Engineer: The target is a Fis family transcriptional regulator: MCGVGFAHDAFSTIDTMARTIPFARTAAAARARRNKTLLLPMPRTEADRICLQVHIALDAMRRGTGTASAAQTLCQAMILTGLLAEAGYGEATFEQMRNAEDVISAAFDRGQDSGVWSLDEQGFQQFAVIVSTYDRQLHRAPLAAVADASDRLERFRGGESFEQVARKRA

The starting binder is a 67-residue minibinder: MADKEDKKDKKDKKDKSEFEELLESMIKLWNKAYDAYIKAAEDDGVSYEEALAKANFPPPIIKEIIA

Predicted structure:
Amino acid sequence: MCGVGFAHDAFSTIDTMARTIPFARTAAAARARRNKTLLLPMPRTEADRICLQVHIALDAMRRGTGTASAAQTLCQAMILTGLLAEAGYGEATFEQMRNAEDVISAAFDRGQDSGVWSLDEQGFQQFAVIVSTYDRQLHRAPLAAVADASDRLERFRGGESFEQVARKRA
Amino acid sequence: MADKEDKKDKKDKKDKSEFEELLESMIKLWNKAYDAYIKAAEDDGVSYEEALAKANFPPPIIKEIIA
Repeated sequence: MCGVGFAHDAFSTIDTMARTIPFARTAAAARARRNKTLLLPMPRTEADRICLQVHIALDAMRRGTGTASAAQTLCQAMILTGLLAEAGYGEATFEQMRNAEDVISAAFDRGQDSGVWSLDEQGFQQFAVIVSTYDRQLHRAPLAAVADASDRLERFRGGESFEQVARKRA
Repeated sequence: MADKEDKKDKKDKKDKSEFEELLESMIKLWNKAYDAYIKAAEDDGVSYEEALAKANFPPPIIKEIIA
């Protein structure tokens, strides 16, 4: 199944100058373009948008107005940072990553126990180091590396939980 | 999509480094956080499918960028 047939991935009409060129090369041209995109970093506007979401979550946790969703966003960013660092993109020391996990784990436990989803100033400072590293990774790593890290995380997202949910009636 | 290659699944001896153990610990935390999010949504009467769509784990935005 080559995720193609539905979308009007026939490159909708006339927008490519090569449309009058043999159609047999249209699929190859699309594949070549996708391959080139994967070698470059994601568009800067998209990296900026993702980073903004992480900063909003971090700020909410700092201000004491965080939620389980904000903590989840930070946890996801932390894991992707680690996967990208393992792949050789950006530098995050083991201790920085361990500190970040301790910070978010404690915040999560506190949020579940008391309803208060927050970081103190030291926790905020320690986690901000990870957010800065993630920002650089998203702006500089090839999109393929980010996609691979995301795919790995998706496989670990407790596929059992996803599959159980997907099979349950809603 | 069948990932095409084994490059993504290097399970051989990449071996159990401290870093890999830390990542596994983080992933367990992430799964707990996800479950807590869903539970909170259910307690608020939000449908499971609506809560799941808002969870965005992992973000589908990365897949859309590849378009």

Where does it sit?

Analyst: On a mostly helical surface. The binder's first helix lies along target residues including C75, I79, F94, M97, E101 and F108. A short second helix and a loop lead to its third helix, which meets target I50, L143, V146 and A147. All structures and outcomes here are model predictions, untested by experiment.

Engineer: The first round pairs K14D with I66L. K14 has no steady contact, while I66, in the third helix, rests on target L38 and L143. What happens?

Analyst: The predicted effect is positive, and this becomes the parent, the design that new substitutions are made on and compared with. D14 also lacks a steady partner, and L66 lies against target A147. Leucine's shape may fit better, or the charge reversal may help indirectly; the pair cannot be separated.

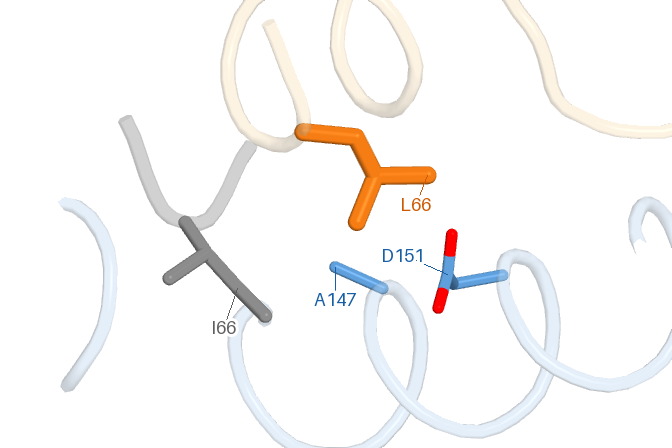
I66L near target A147 and D151, with the old binder overlaid on the new pose, the old side chain gray, the new one orange and target residues blue. Throughout, dashed lines are the polar contacts of just the one model drawn; the description keeps to bonds found in a majority of the models.

Engineer: What about A55R? This second-helix alanine only grazes target Q72 and Q76.

Analyst: The predicted effect is neutral, so the parent stays. R55 forms a salt bridge with target E154, but binder Y34 and Y37 lose contacts with target Q72 and S69. Those losses may cancel the gain.

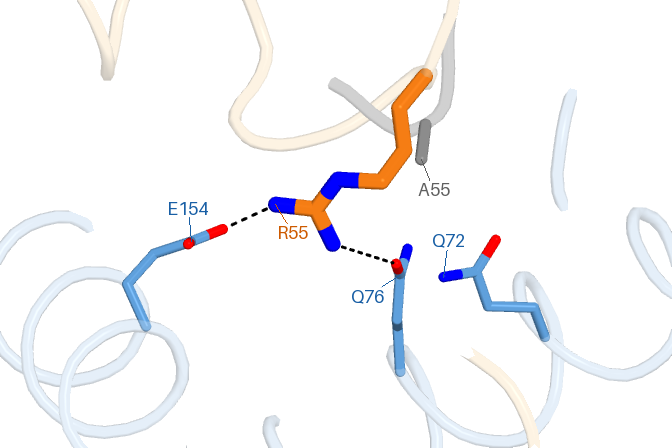
A55R with target Q72, Q76 and E154.

Engineer: Now W30H with Y37F, both in the first helix. W30 spans target C75, Q76, I79, L153 and R157, and Y37 touches target A68 and S69.

Analyst: Negative, by prediction, and the pair is dropped. No reliable pose emerges, so contacts cannot explain it. One substitution shrinks a ring and the other removes a hydroxyl, and either or both could matter.

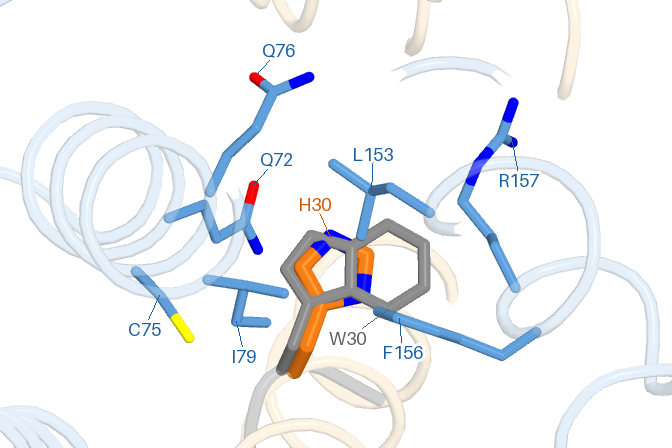
W30H among target C75, Q76, I79, L153 and R157.

Engineer: And K32F? That first-helix lysine leans on target F108.

Analyst: The predicted effect is negative, and the binder cannot be placed with confidence. Phenylalanine may suit this spot less than a flexible, charged chain, but that is a guess. K32 stays.

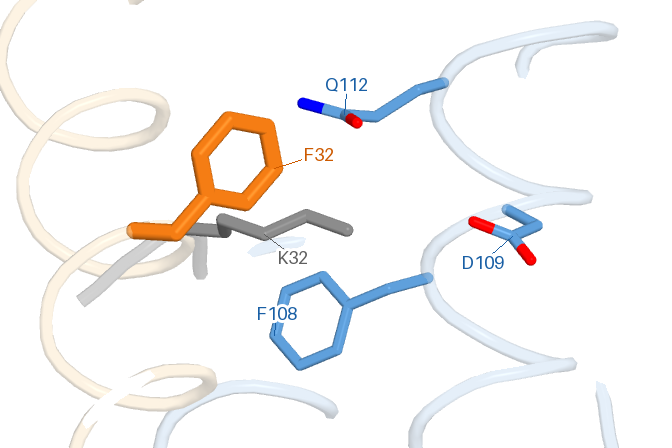
K32F beside target F108, D109 and Q112.

Engineer: In the loop, F57 packs against target Q76. How does F57L fare?

Analyst: It has a negative predicted effect and is set aside. L57 hardly reaches target Q76, and binder P58 loses target E154, although binder L66 gains target L38. In this pose, the smaller side chain probably leaves the loop less supported.

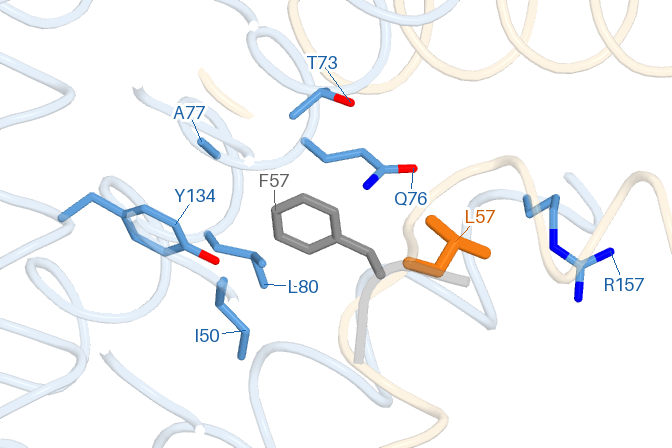
F57L with target residues including I50, Q76 and L80.

Engineer: Take K11F, at a first-helix position with no lasting target contact.

Analyst: The prediction is essentially unchanged, and so is the parent. F11 finds no steady partner either, though binder F19 regains target G82. A hydrophobic ring presumably offers little with nothing to cover.

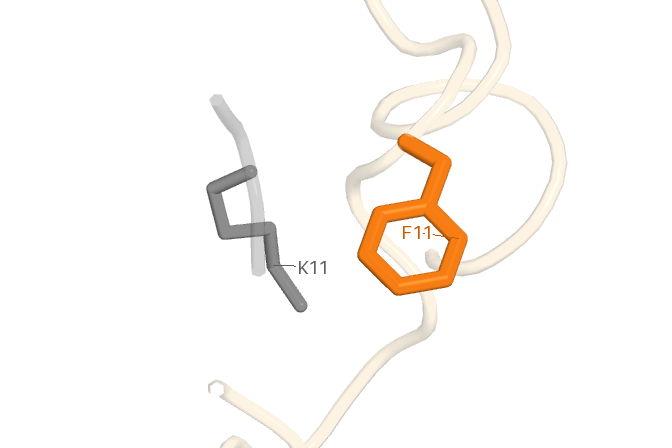
K11F, with the old binder overlaid on the new pose and no target residue close enough to draw.

Engineer: What of F19H with L29F? In the first helix, F19 touches target F94, and L29 sits among target C75, I104, S105 and F108.

Analyst: Together their predicted effect is negative, so neither is kept. The pose is too uncertain to interpret. Histidine adds polarity at a hydrophobic contact and phenylalanine could crowd the leucine's space, but neither is isolated.

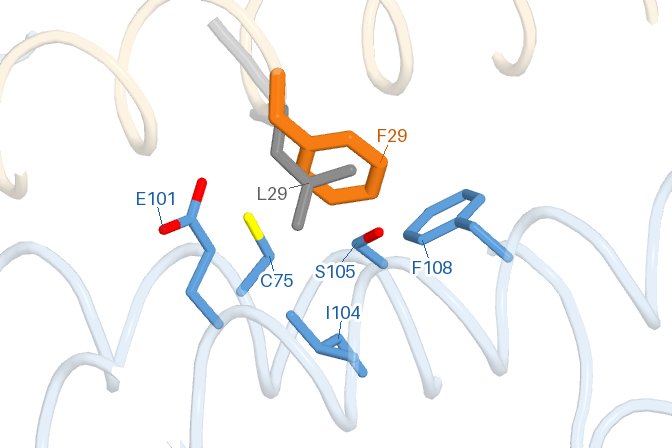
L29F among target C75, I104, S105 and F108.

Engineer: Next comes S25K with P59Y. S25, in the first helix, hydrogen-bonds to target E101, and P59, in the third, touches target I50.

Analyst: This pair has a positive predicted effect and becomes the parent. K25 lies along target E101 and forms a salt bridge with it, while Y59 just brushes target S150, D151 and E154. The pose also shifts: binder A55 gains a backbone hydrogen bond to target Q72, and binder F57 meets target Q53. Charge pairing and removal of the rigid proline could each contribute.

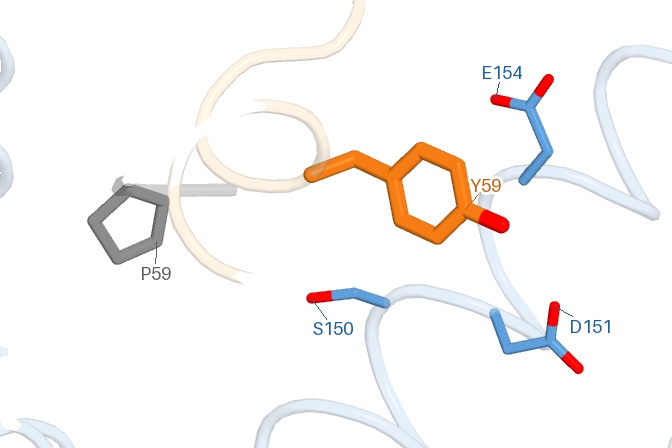
P59Y near target S150, D151 and E154, with the old binder overlaid on the new pose.

Engineer: How about F19M with F57Y? F19 now touches target G82 and E86. F57 packs against target I50 and Q53, with a backbone hydrogen bond to target Q76.

Analyst: Here the predicted effect is negative, and the parent stands. M19 contacts target F94 and M97 instead. Y57 keeps the packing but loses the hydrogen bond. That loss or the missing ring at 19 might be responsible.

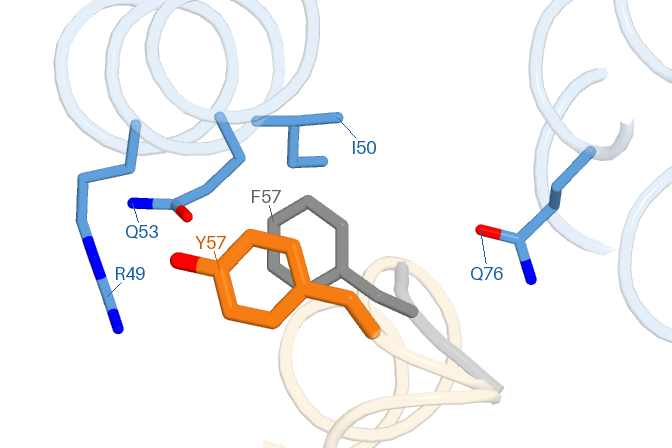
F57Y with target R49, I50, Q53 and Q76.

Engineer: A36, in the first helix, rests on target F108. What does A36V do?

Analyst: Its predicted effect is negative, so alanine remains. V36 meets target Q112 and W117 in place of F108, and binder Y34 gains a backbone hydrogen bond to target Q72. These contacts don't explain the result, though valine's lower helix propensity might.

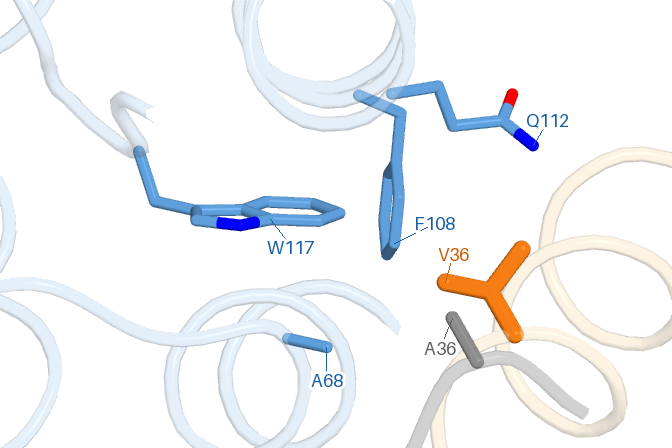
A36V with target F108, Q112 and W117.

Engineer: And Y37R? The tyrosine covers target A68, S69 and Q72.

Analyst: Negative is the prediction, and Y37 stays. R37 hydrogen-bonds to target S69 and still touches Q72, but leaves A68. Even with a further hydrogen bond from binder N31 to the target F156 backbone, it seems a poor trade for a broad ring.

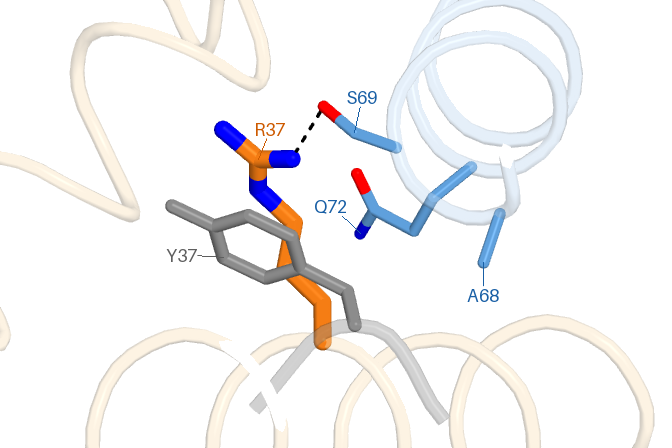
Y37R with target A68, S69 and Q72.

Engineer: Consider L22V with K32R. L22, in the first helix, fits against target F94, M97, R98 and E101, and K32 against target F108.

Analyst: The pair is discarded, with a negative predicted effect. R32 gains a salt bridge to target D109 and a hydrogen bond to target Q112. But V22 falls short of target E101, and binder K25 loses its salt bridge there. Disturbing that patch may outweigh the new bonds.

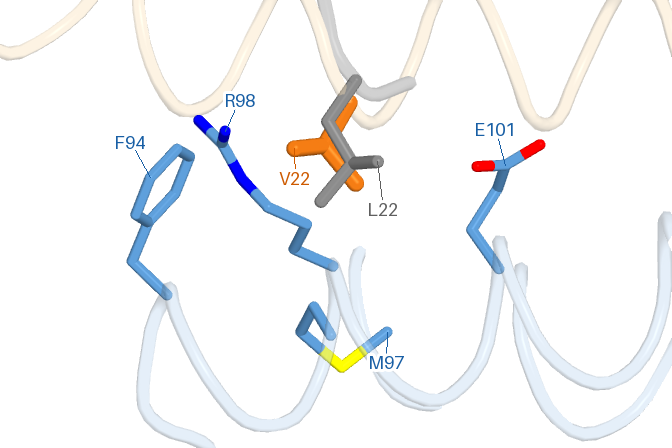
L22V with target F94, M97, R98 and E101.

Engineer: What about A33V? This first-helix alanine touches target Q72 and F108.

Analyst: The predicted effect is positive, making this the parent. V33 keeps both partners and adds target A71 and C75, so its extra methyl groups probably fill spare room. Nearby, binder L29 gains target E101, and binder A36 moves from target F108 to W117.

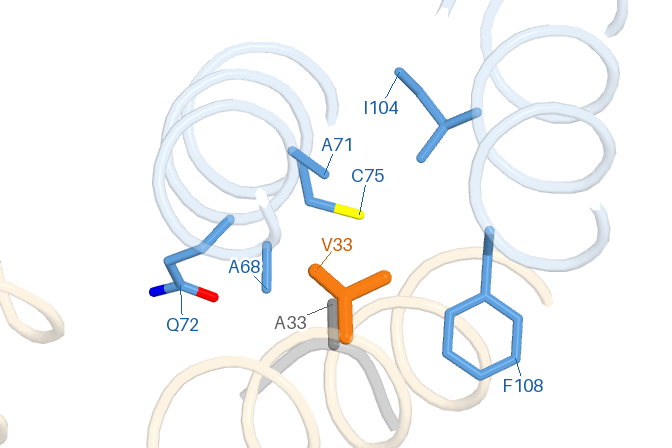
A33V among target A71, Q72, C75 and F108.

Engineer: Now W30H alone. W30 hydrogen-bonds to target Q72 and packs against target C75, Q76, I79, L153 and R157.

Analyst: The predicted effect is about nil, so W30 stays. H30 gives up Q72 and Q76 but holds the rest. Binder N56 gains a hydrogen bond to target R157, while binder Y59 loses target E154. The smaller ring apparently suffices in this parent.

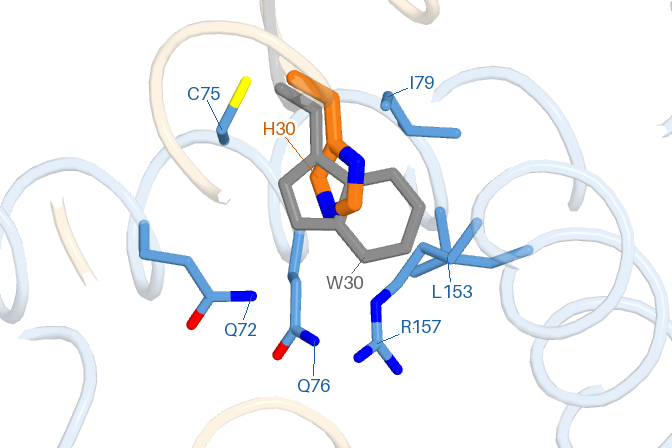
W30H with target Q72, C75, Q76, I79, L153 and R157.

Engineer: And L22R with L66V? L22 still contacts target F94, M97, R98 and E101, and L66 sits on target L38 and L143.

Analyst: The predicted effect is strongly negative, and both are dropped. V66 keeps its partners. R22 forms a salt bridge with target E101 but abandons the leucine's packing, while binder K25 loses its own bridge. Putting charge on a hydrophobic patch is the likelier cause, though L66V may contribute.

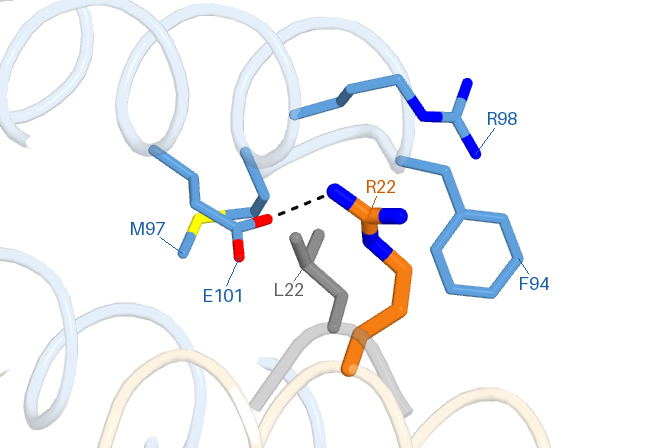
L22R with target F94, M97, R98 and E101.

Engineer: How does F57L fare on this parent, where F57 touches target I50 and Q53?

Analyst: This time the predicted effect is positive, and it is carried forward. L57 keeps both partners and adds packing and a backbone hydrogen bond with target Q76. Binder W30 loses that glutamine, and binder Y37 gains target Q72. The pose has shifted since the earlier attempt, which may let leucine settle where it previously could not.

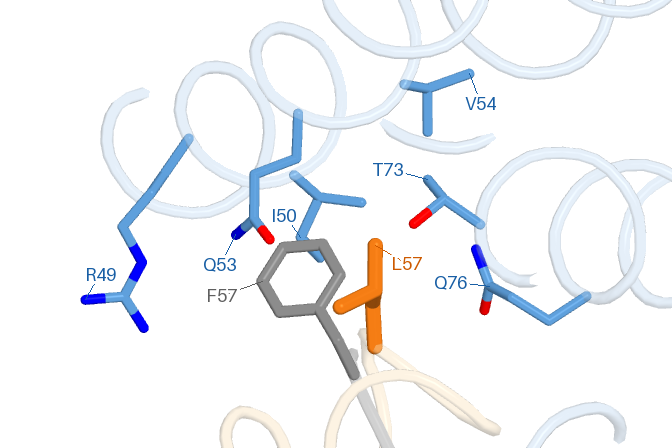
F57L with target residues including I50, Q53 and Q76.

Engineer: With L57 in place, what about W30H? W30 packs against target Q72, C75, I79, L153, F156 and R157.

Analyst: It joins the parent, with a positive predicted effect. H30 retains only target C75, I79 and L153, and binder M26 loses target I79, so contacts don't explain the gain. Since this substitution is neutral before F57L, a smaller ring may suit the rearranged packing around target Q76.

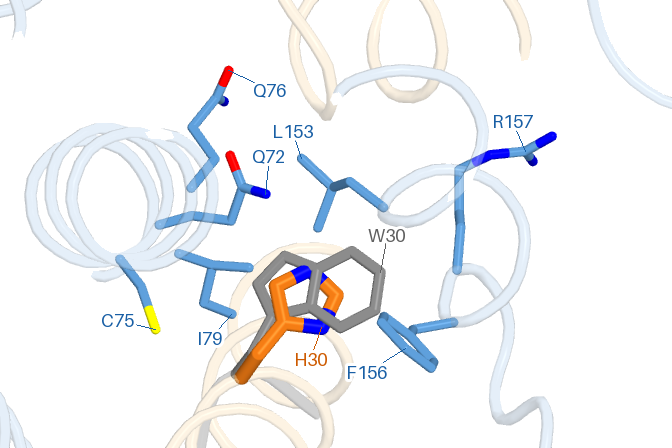
W30H among target residues including C75, I79, L153 and F156.

Engineer: Which design is best overall?

Analyst: The one carrying K14D, S25K, W30H, A33V, F57L, P59Y and I66L. It is predicted to be far better than the start, with a confidently modelled interface: MADKEDKKDKKDKDDKSEFEELLEKMIKLHNKVYDAYIKAAEDDGVSYEEALAKANLPYPIIKEILA

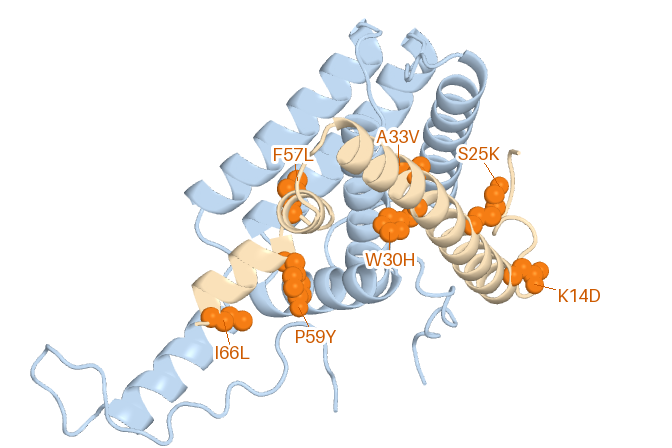
The final complex, with the target pale blue, the binder pale orange and side chains that differ from the start as orange spheres.

Engineer: So what does this target want from a binder?

Analyst: Along the binder's first helix, the predictions favor hydrophobic packing: F19 on target G82 and E86, L22 on target F94 and M97, M26 on target M78, and L29 and V33 on target F108. Alongside these, they favor K25 pairing with target E101, lysine at 32, a small alanine at 36, and the Y37 ring over target A68 and S69.

Further along, they favor leucine at 57 against target I50, Q53 and Q76, and then histidine at 30 against target C75, I79 and L153. Both preferences depend on the surrounding design. Binder I61, I62, I65 and L66 supply aliphatic packing on the surface formed by target L38, I50, L143 and V146. Support for positions 19, 22, 25, 29 and 66 comes from paired substitutions, so it is less certain.

The predictions argue against phenylalanine at 32, valine at 36, arginine at 37 and, with that same caution, shortening or charging position 22. Above all, they disfavor giving up established packing to gain a salt bridge or hydrogen bond.